Minibinder variants against a Vogesella DUF2218 domain-containing protein

Target, the DUF2218 domain-containing protein from Vogesella: MIHYHALVATPHAGTYLFKLCKHFARKVPVEFDAQRGQVCFPYGNCVLESDAAGLRLRSSGESLAQVQQVMAVLDSHLALITRQAPLQIVWQPD

Starting binder: SEEEEDSEFELSPREQRDADAFWDLVHRWIAMGKAATFMRRTAEYFARHGGRLEVAGLERYLNQ

Predicted complex (target, then binder):
């Protein structure tokens, strides 16, 4: 299992977590609350957490290609909801 | 999920349409095995266009 993580420093982490998880829940299985979400993609998984430091992301898959698929979805959708002040996700391997 | 908080944590109808279109776009590129290319080109597009994101514009950029 391949894991990547990121911290997106923002005072709006809870809002972003909720918007992403509500949207994703219309497409794939998601369990979430105001502080944590888990998104189950066919090809991998993403855990989102909101705290004082910002929005924490942990993406996983069985291969690099699969975890890159998870990361591509997170990158594009975060960019959409933050397009007024774009935030870049900097993924790092565990 | 909750009705009262939906205005603060809810995507507008336009945002929801854009998110649905974005979901379809990224999954087309995933199906082609080009997720990494999609990530790079999308970041380039956002850097060039600032906060102005249009799904159709991104799709045209990706196909260049």
């Amino acid at each position: 299992m391949i894991h990547y993580h990121a911290l997106v420093a923002t005072p709006h982490a809870g809002t972003y977590l909720f918007k992403l998880c509500k949207h994703f829940a219309r497409k794939v299985p998601v369990e979430f609350d105001a502080q944590r979400g888990q998104v189950c993609f066919p090809y991998g998984n993403c855990v989102l957490e909101s705290d004082a430091a910002g929005l924490r992301l942990r993406s996983s898959g069985e291969s690099l290609a699969q975890v890159q698929q998870v990361m591509a979805v997170l990158d594009s959708h975060l960019a959409l909801i933050t397009r007024q002040a774009p935030l870049q996700i900097v993924w790092q391997p565990d | 999920s909750e009705e009262e908080e939906d205005s603060e944590f809810e995507l507008s109808p336009r945002e929801q349409r854009d998110a649905d279109a974005f979901w379809d776009l990224v999954h087309r590129w995933i199906a082609m095995g080009k997720a990494a290319t999609f990530m790079r080109r999308t970041a380039e597009y956002f850097a060039r266009h600032g906060g102005r994101l249009e799904v159709a514009g991104l799709e045209r950029y990706l196909n260049q």

All structures and binding outcomes here were predicted by computation, not measured.

1. The first round applied Q16->N, F22->W and L53->I to the starting binder. Q16 had rested against target R26 and F22 against target S76 and H77, both from helix 1, while loop residue L53 grazed target L80 and R83. With these substitutions in place, the binder was predicted to match the start, which remained the current lead. W22 added target L80 and hydrogen-bonded to the S76 backbone, and I53 made a backbone hydrogen bond to target R83. The shorter N16 scarcely reached target R26, possibly offsetting those gains.

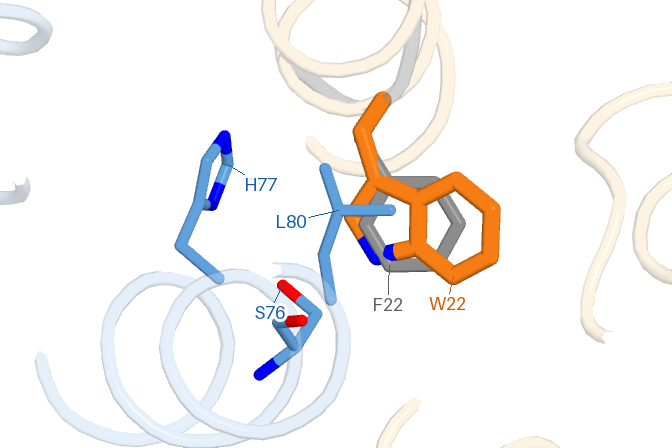
Binder F22->W beside target S76, H77 and L80, with the old side chain gray, the new one orange and target residues blue. Only one of the repeated predictions is pictured each time, with dashes for its possible hydrogen bonds; some don't hold up in repeat predictions, and the text doesn't count them.

2. Binder F46, in helix 2 against target A79, became tyrosine. As for F46->Y, predicted binding ended up about as before. Y46 also reached target P86, but binder D18 lost its salt bridge to target R83, perhaps an even trade.

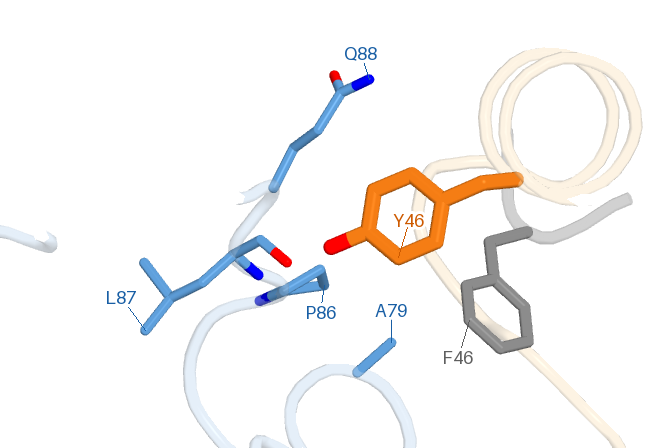
Binder F46->Y beside target A79, P86, L87 and Q88.

3. The binder was altered by R14->W and G51->S. R14 in helix 1 had sat near the similarly charged target R83, and loop residue G51 had brushed target R83 and P86. The modelled grip stayed much as it was. W14 found no lasting partner, and S51 formed a backbone-to-backbone hydrogen bond with target R83. Relieving the charge repulsion apparently counted for little.

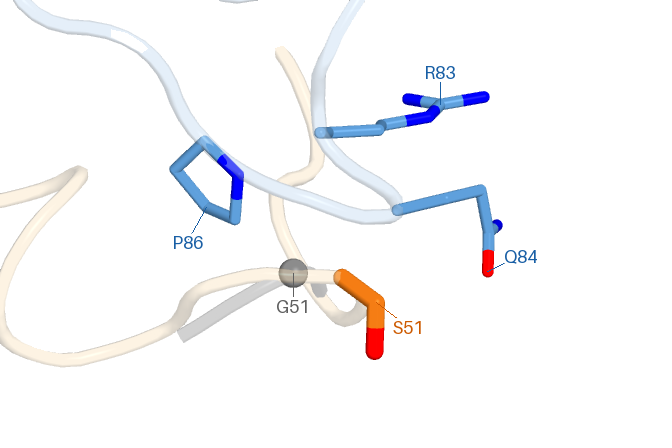
Binder G51->S beside target R83, Q84 and P86.

4. E2->V changed a binder loop residue with no persistent target contact. With valine in place, the binder matched the current lead in predicted binding. V2 also stayed clear of the target, which probably explained the result.

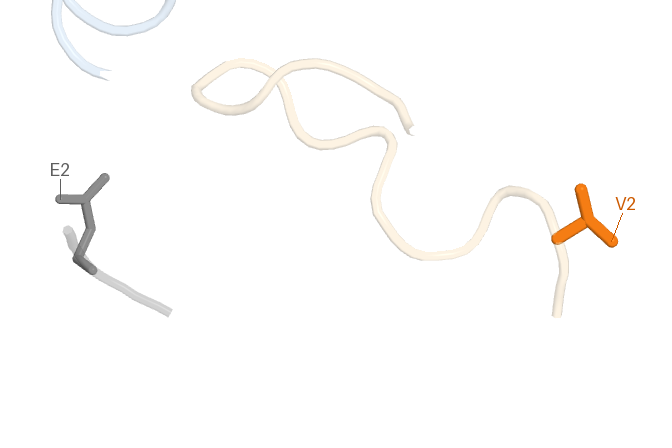
Binder E2->V, with the old binder overlaid on the new pose and no target residue near enough to draw.

5. R14->E reversed the binder's charge near target R83. For this substitution, computed binding ended up about the same. E14 formed no stable contact, so the opposite charges apparently did not pair.

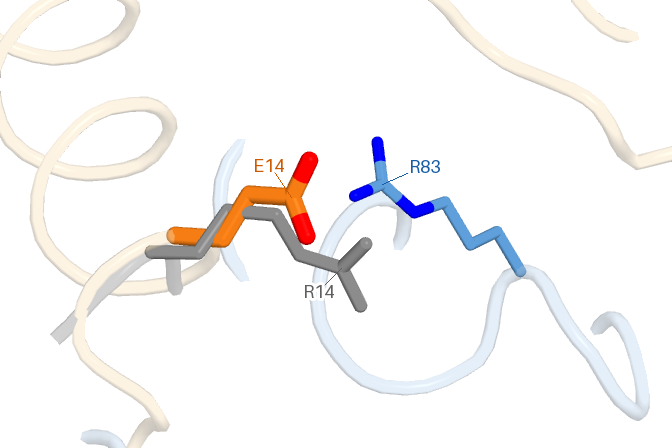
Binder R14->E beside target R83.

6. The binder received H27->F in helix 1 and A35->S in helix 2. H27 had leaned on target Y43 and hydrogen-bonded to it, and A35 had touched target Q69. The predicted grip was greatly loosened. No reliable pose emerged, leaving the new contacts unknown. Phenylalanine's inability to make histidine's hydrogen bond was a plausible cause, though S35 could have contributed.

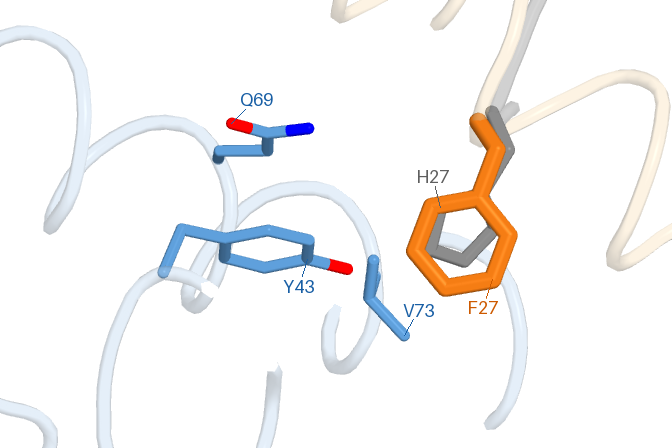
Binder H27->F beside target Y43, Q69 and V73.

7. R14->W and G51->Y replaced binder residues lying near target R83 and, for G51, P86. With both in place, the binder was predicted to underperform the current lead by a wide margin. Neither new residue held a contact, the pose shifted, and binder D18 lost target L80 and R83. Since round 3 had tolerated W14, the likelier cause was a bulky ring where glycine or serine had fitted.

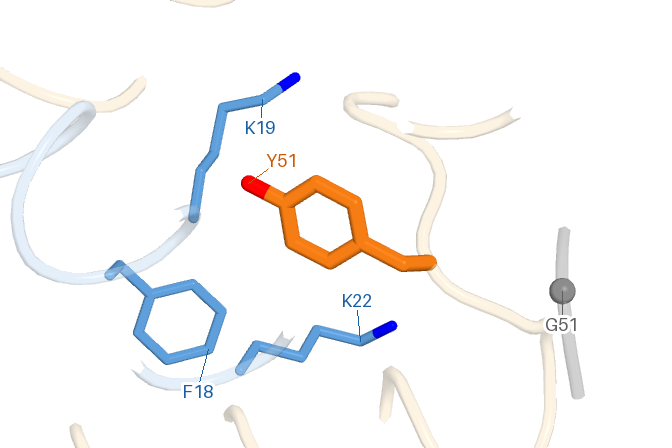
Binder G51->Y, with the old binder overlaid on the new pose and target F18, K19 and K22 drawn.

8. This round combined binder substitutions E5->V, F9->N and F46->R. In the opening loop, E5 had lacked a partner and F9 had lain against target T15 and F18; F46 had met target A79. As for this set, predicted binding ended up better, and the variant became the current lead. N9 kept target F18 and hydrogen-bonded to T15, R46 kept target A79 and hydrogen-bonded to the L87 backbone, and V5 remained unengaged. The polar contacts may have helped, but no substitution could be credited alone.

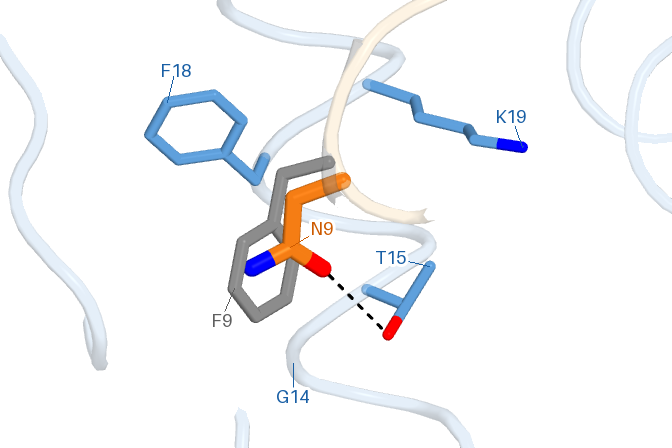
Binder F9->N beside target G14, T15, F18 and K19.

9. The binder was altered by W23->H and M39->Q. W23 in helix 1 had nestled among target F24, K27, V28, F41, V73 and H77, and M39 in helix 2 against target M71 and A72. The modelled grip was loosened. Binder H23 retained only target K27, and Q39 only target A72. The more polar side chains probably suited these largely hydrophobic surfaces poorly, although their effects were not separated.

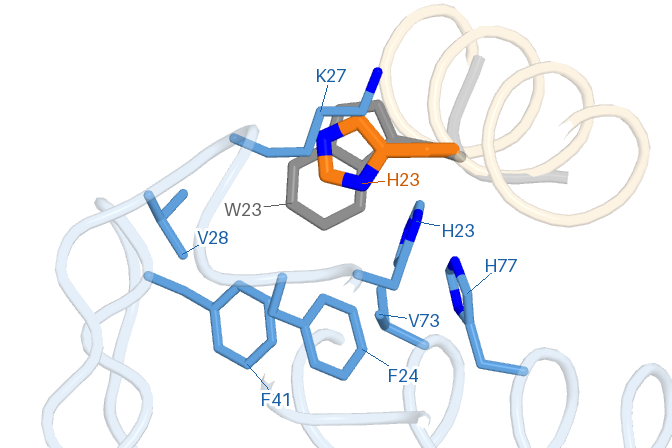
Binder W23->H among target F24, K27, V28, F41, V73 and H77.

10. L11->W replaced a binder loop residue touching target K19 and H23, and W23->F replaced the binder's pocket-filling tryptophan. With both in place, predicted binding matched the current lead. W11 added target L80 and I81 and a hydrogen bond to the K19 backbone. F23 kept target F24, K27 and H77 but lost V28, F41 and V73. Gains and losses may have balanced.

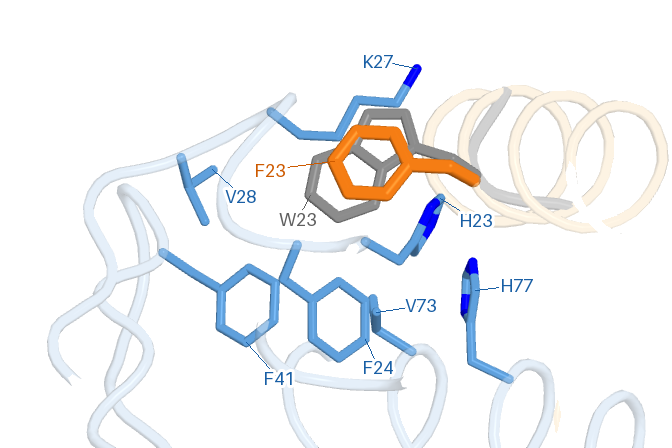
Binder W23->F among target F24, K27, V28, F41, V73 and H77.

11. Binder loop residue R52, which had skimmed target R83 and P86, became aspartate. As for R52->D, the binder was expected to bind about as well as before. D52 only grazed target R83, apparently too loosely to benefit from its opposite charge.

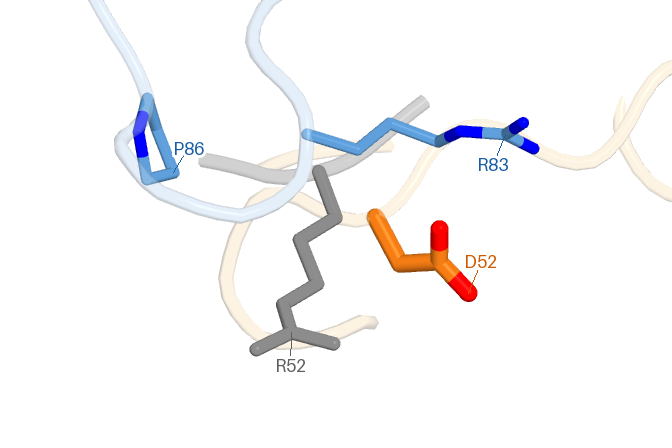
Binder R52->D beside target R83 and P86.

12. The binder took R14->W, near target R83, and H27->M, replacing the hydrogen-bond partner of target Y43. Its computed grip was sharply weakened. W14 merely brushed target R83, and M27 target Y43 and V73. Together with rounds 3 and 6, this suggested that losing histidine's polar ring was the main cost.

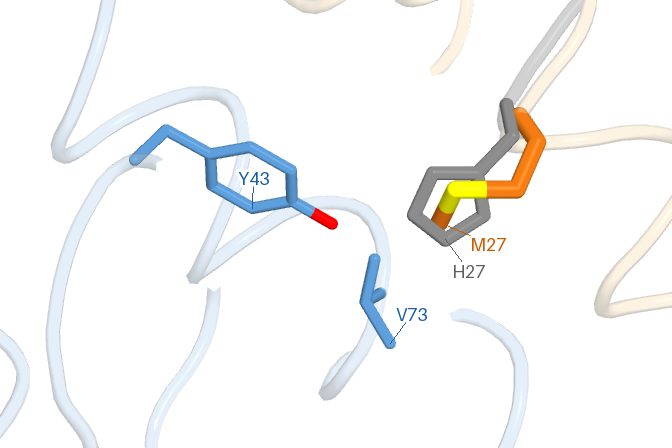
Binder H27->M beside target Y43 and V73.

13. E8->D and E10->K changed binder loop residues in glancing contact, E8 with target T15 and K19, and E10 with target F18, K19 and K22. With the pair in place, the binder was predicted to equal the current lead. D8 kept its faint contacts and K10 just grazed target K19, suggesting that both positions were peripheral.

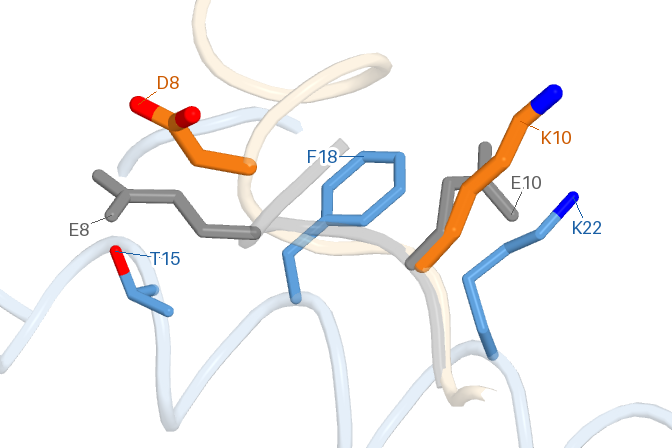
Binder E8->D and E10->K beside target T15, F18 and K22.

14. E10->Y put a ring at the same lightly engaged binder position, near target K22. For this substitution, modelled binding ended up essentially unchanged. Y10 settled against target K22, but resting on a flexible lysine presumably added little.

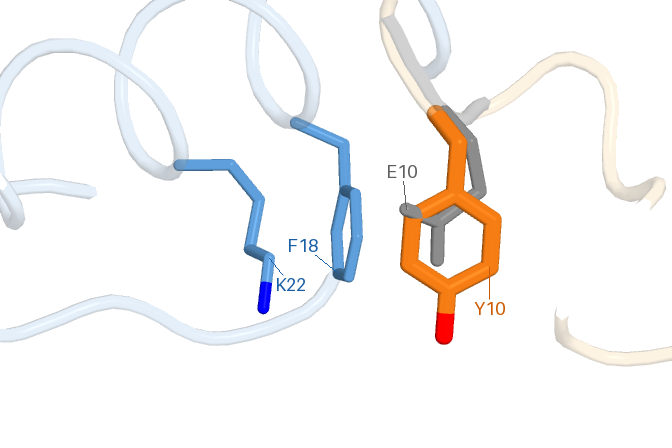
Binder E10->Y beside target F18 and K22.

15. The binder was altered by V5->E, restoring the starting residue, and E15->R. V5 had held no contact, while E15 in helix 1 had formed a salt bridge with target K19. The predicted grip was tightened, and this variant became the current lead. R15 lay against target I81 and R83 despite the latter's positive charge, and binder D6 took over the bridge to target K19. E5 remained unengaged, so R15 seemed the likelier contributor, though it was not tested alone.

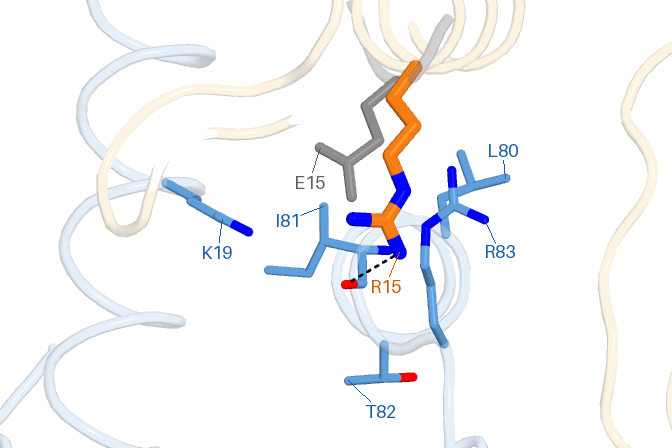
Binder E15->R beside target K19, L80, I81, T82 and R83.

16. F22->L replaced the binder ring lying against target S76, H77 and, by then, L80. With leucine in place, the binder was predicted to outperform the current lead, and succeeded it. L22 kept the same partners. Binder D18, F38 and L53 gained target L80, S76 and A79 respectively, although some other contacts lapsed. A smaller hydrophobic side chain may have let its neighbours settle closer.

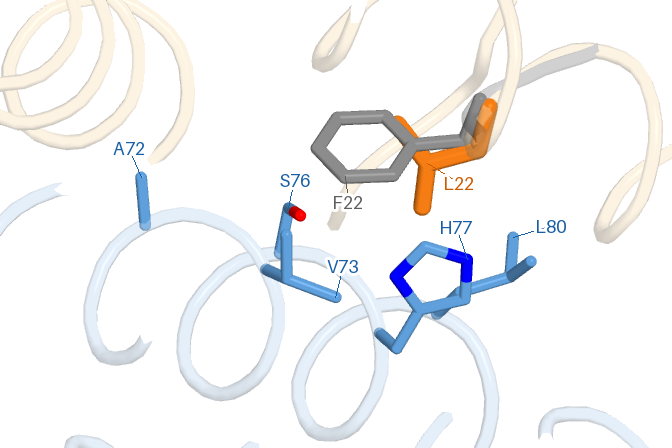
Binder F22->L beside target A72, V73, S76, H77 and L80.

17. This round combined N9->D, W23->F and N63->E in the binder. N9 had touched target F18, W23 had filled its pocket, and N63 in helix 3 had lacked a partner. As for this combination, predicted binding ended up about level. D9 kept target F18, E63 stayed free, and F23 again lost target V28, F41 and V73. The contacts did not clearly explain why that loss was tolerated.

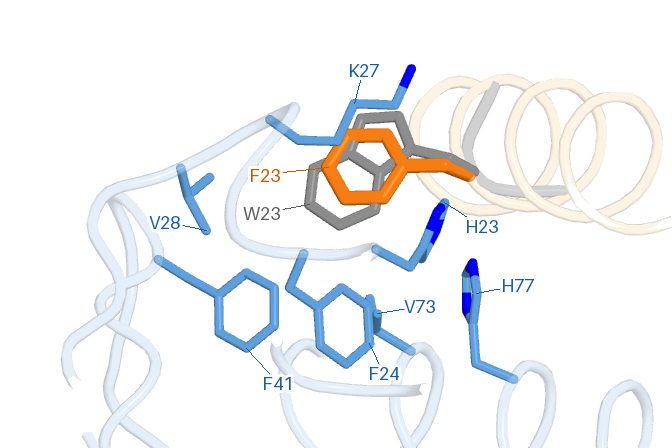
Binder W23->F among target F24, K27, V28, F41, V73 and H77.

18. The binder received E8->M and R46->L. E8 had skimmed target T15 and K19, while R46 had touched target A79 and hydrogen-bonded to the L87 backbone. The computed grip was kept about as it was. M8 remained marginal, and L46 retained target A79 without the hydrogen bond, suggesting that the bond was dispensable.

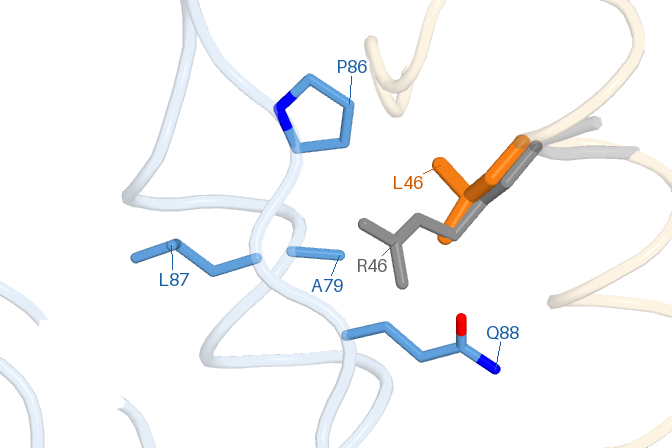
Binder R46->L beside target A79, P86, L87 and Q88.

The best design overall came from round 16. It carried F9->N, E15->R, F22->L and F46->R, and was predicted to bind far better than the start, with a confidently modelled interface.

Final binder: SEEEEDSENELSPRRQRDADALWDLVHRWIAMGKAATFMRRTAEYRARHGGRLEVAGLERYLNQ

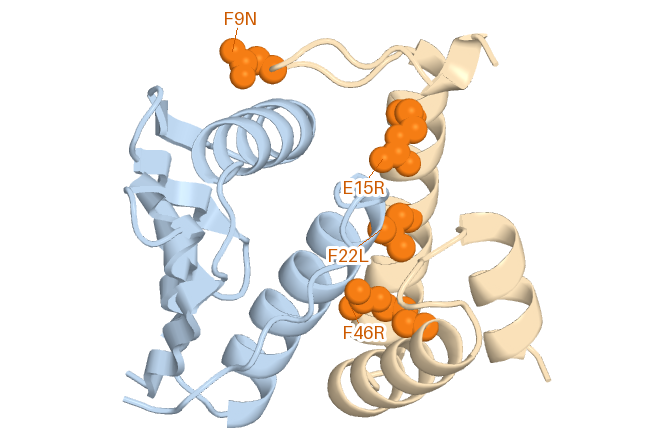
The final complex, with the target pale blue, the binder pale orange and side chains differing from the start as orange spheres.

The predictions favored an interface carried by binder helix 1. It had a large hydrophobic ring at 23 in the pocket around target F24, histidine at 27 against target Y43, and leucine rather than an aromatic residue at 22. Binder D20, never varied, paired with target R26 and K27, while binder M39 covered target M71 and A72. Asparagine at binder position 9 and arginine at 15 and 46 were favored only within combinations, and positions 2, 8, 10, 14 and 52 tolerated the changes tried. The predictions argued against nonpolar replacements for binder H27, a bulky ring at 51, and polar residues at 23 and 39 together, though each warning rested on paired substitutions.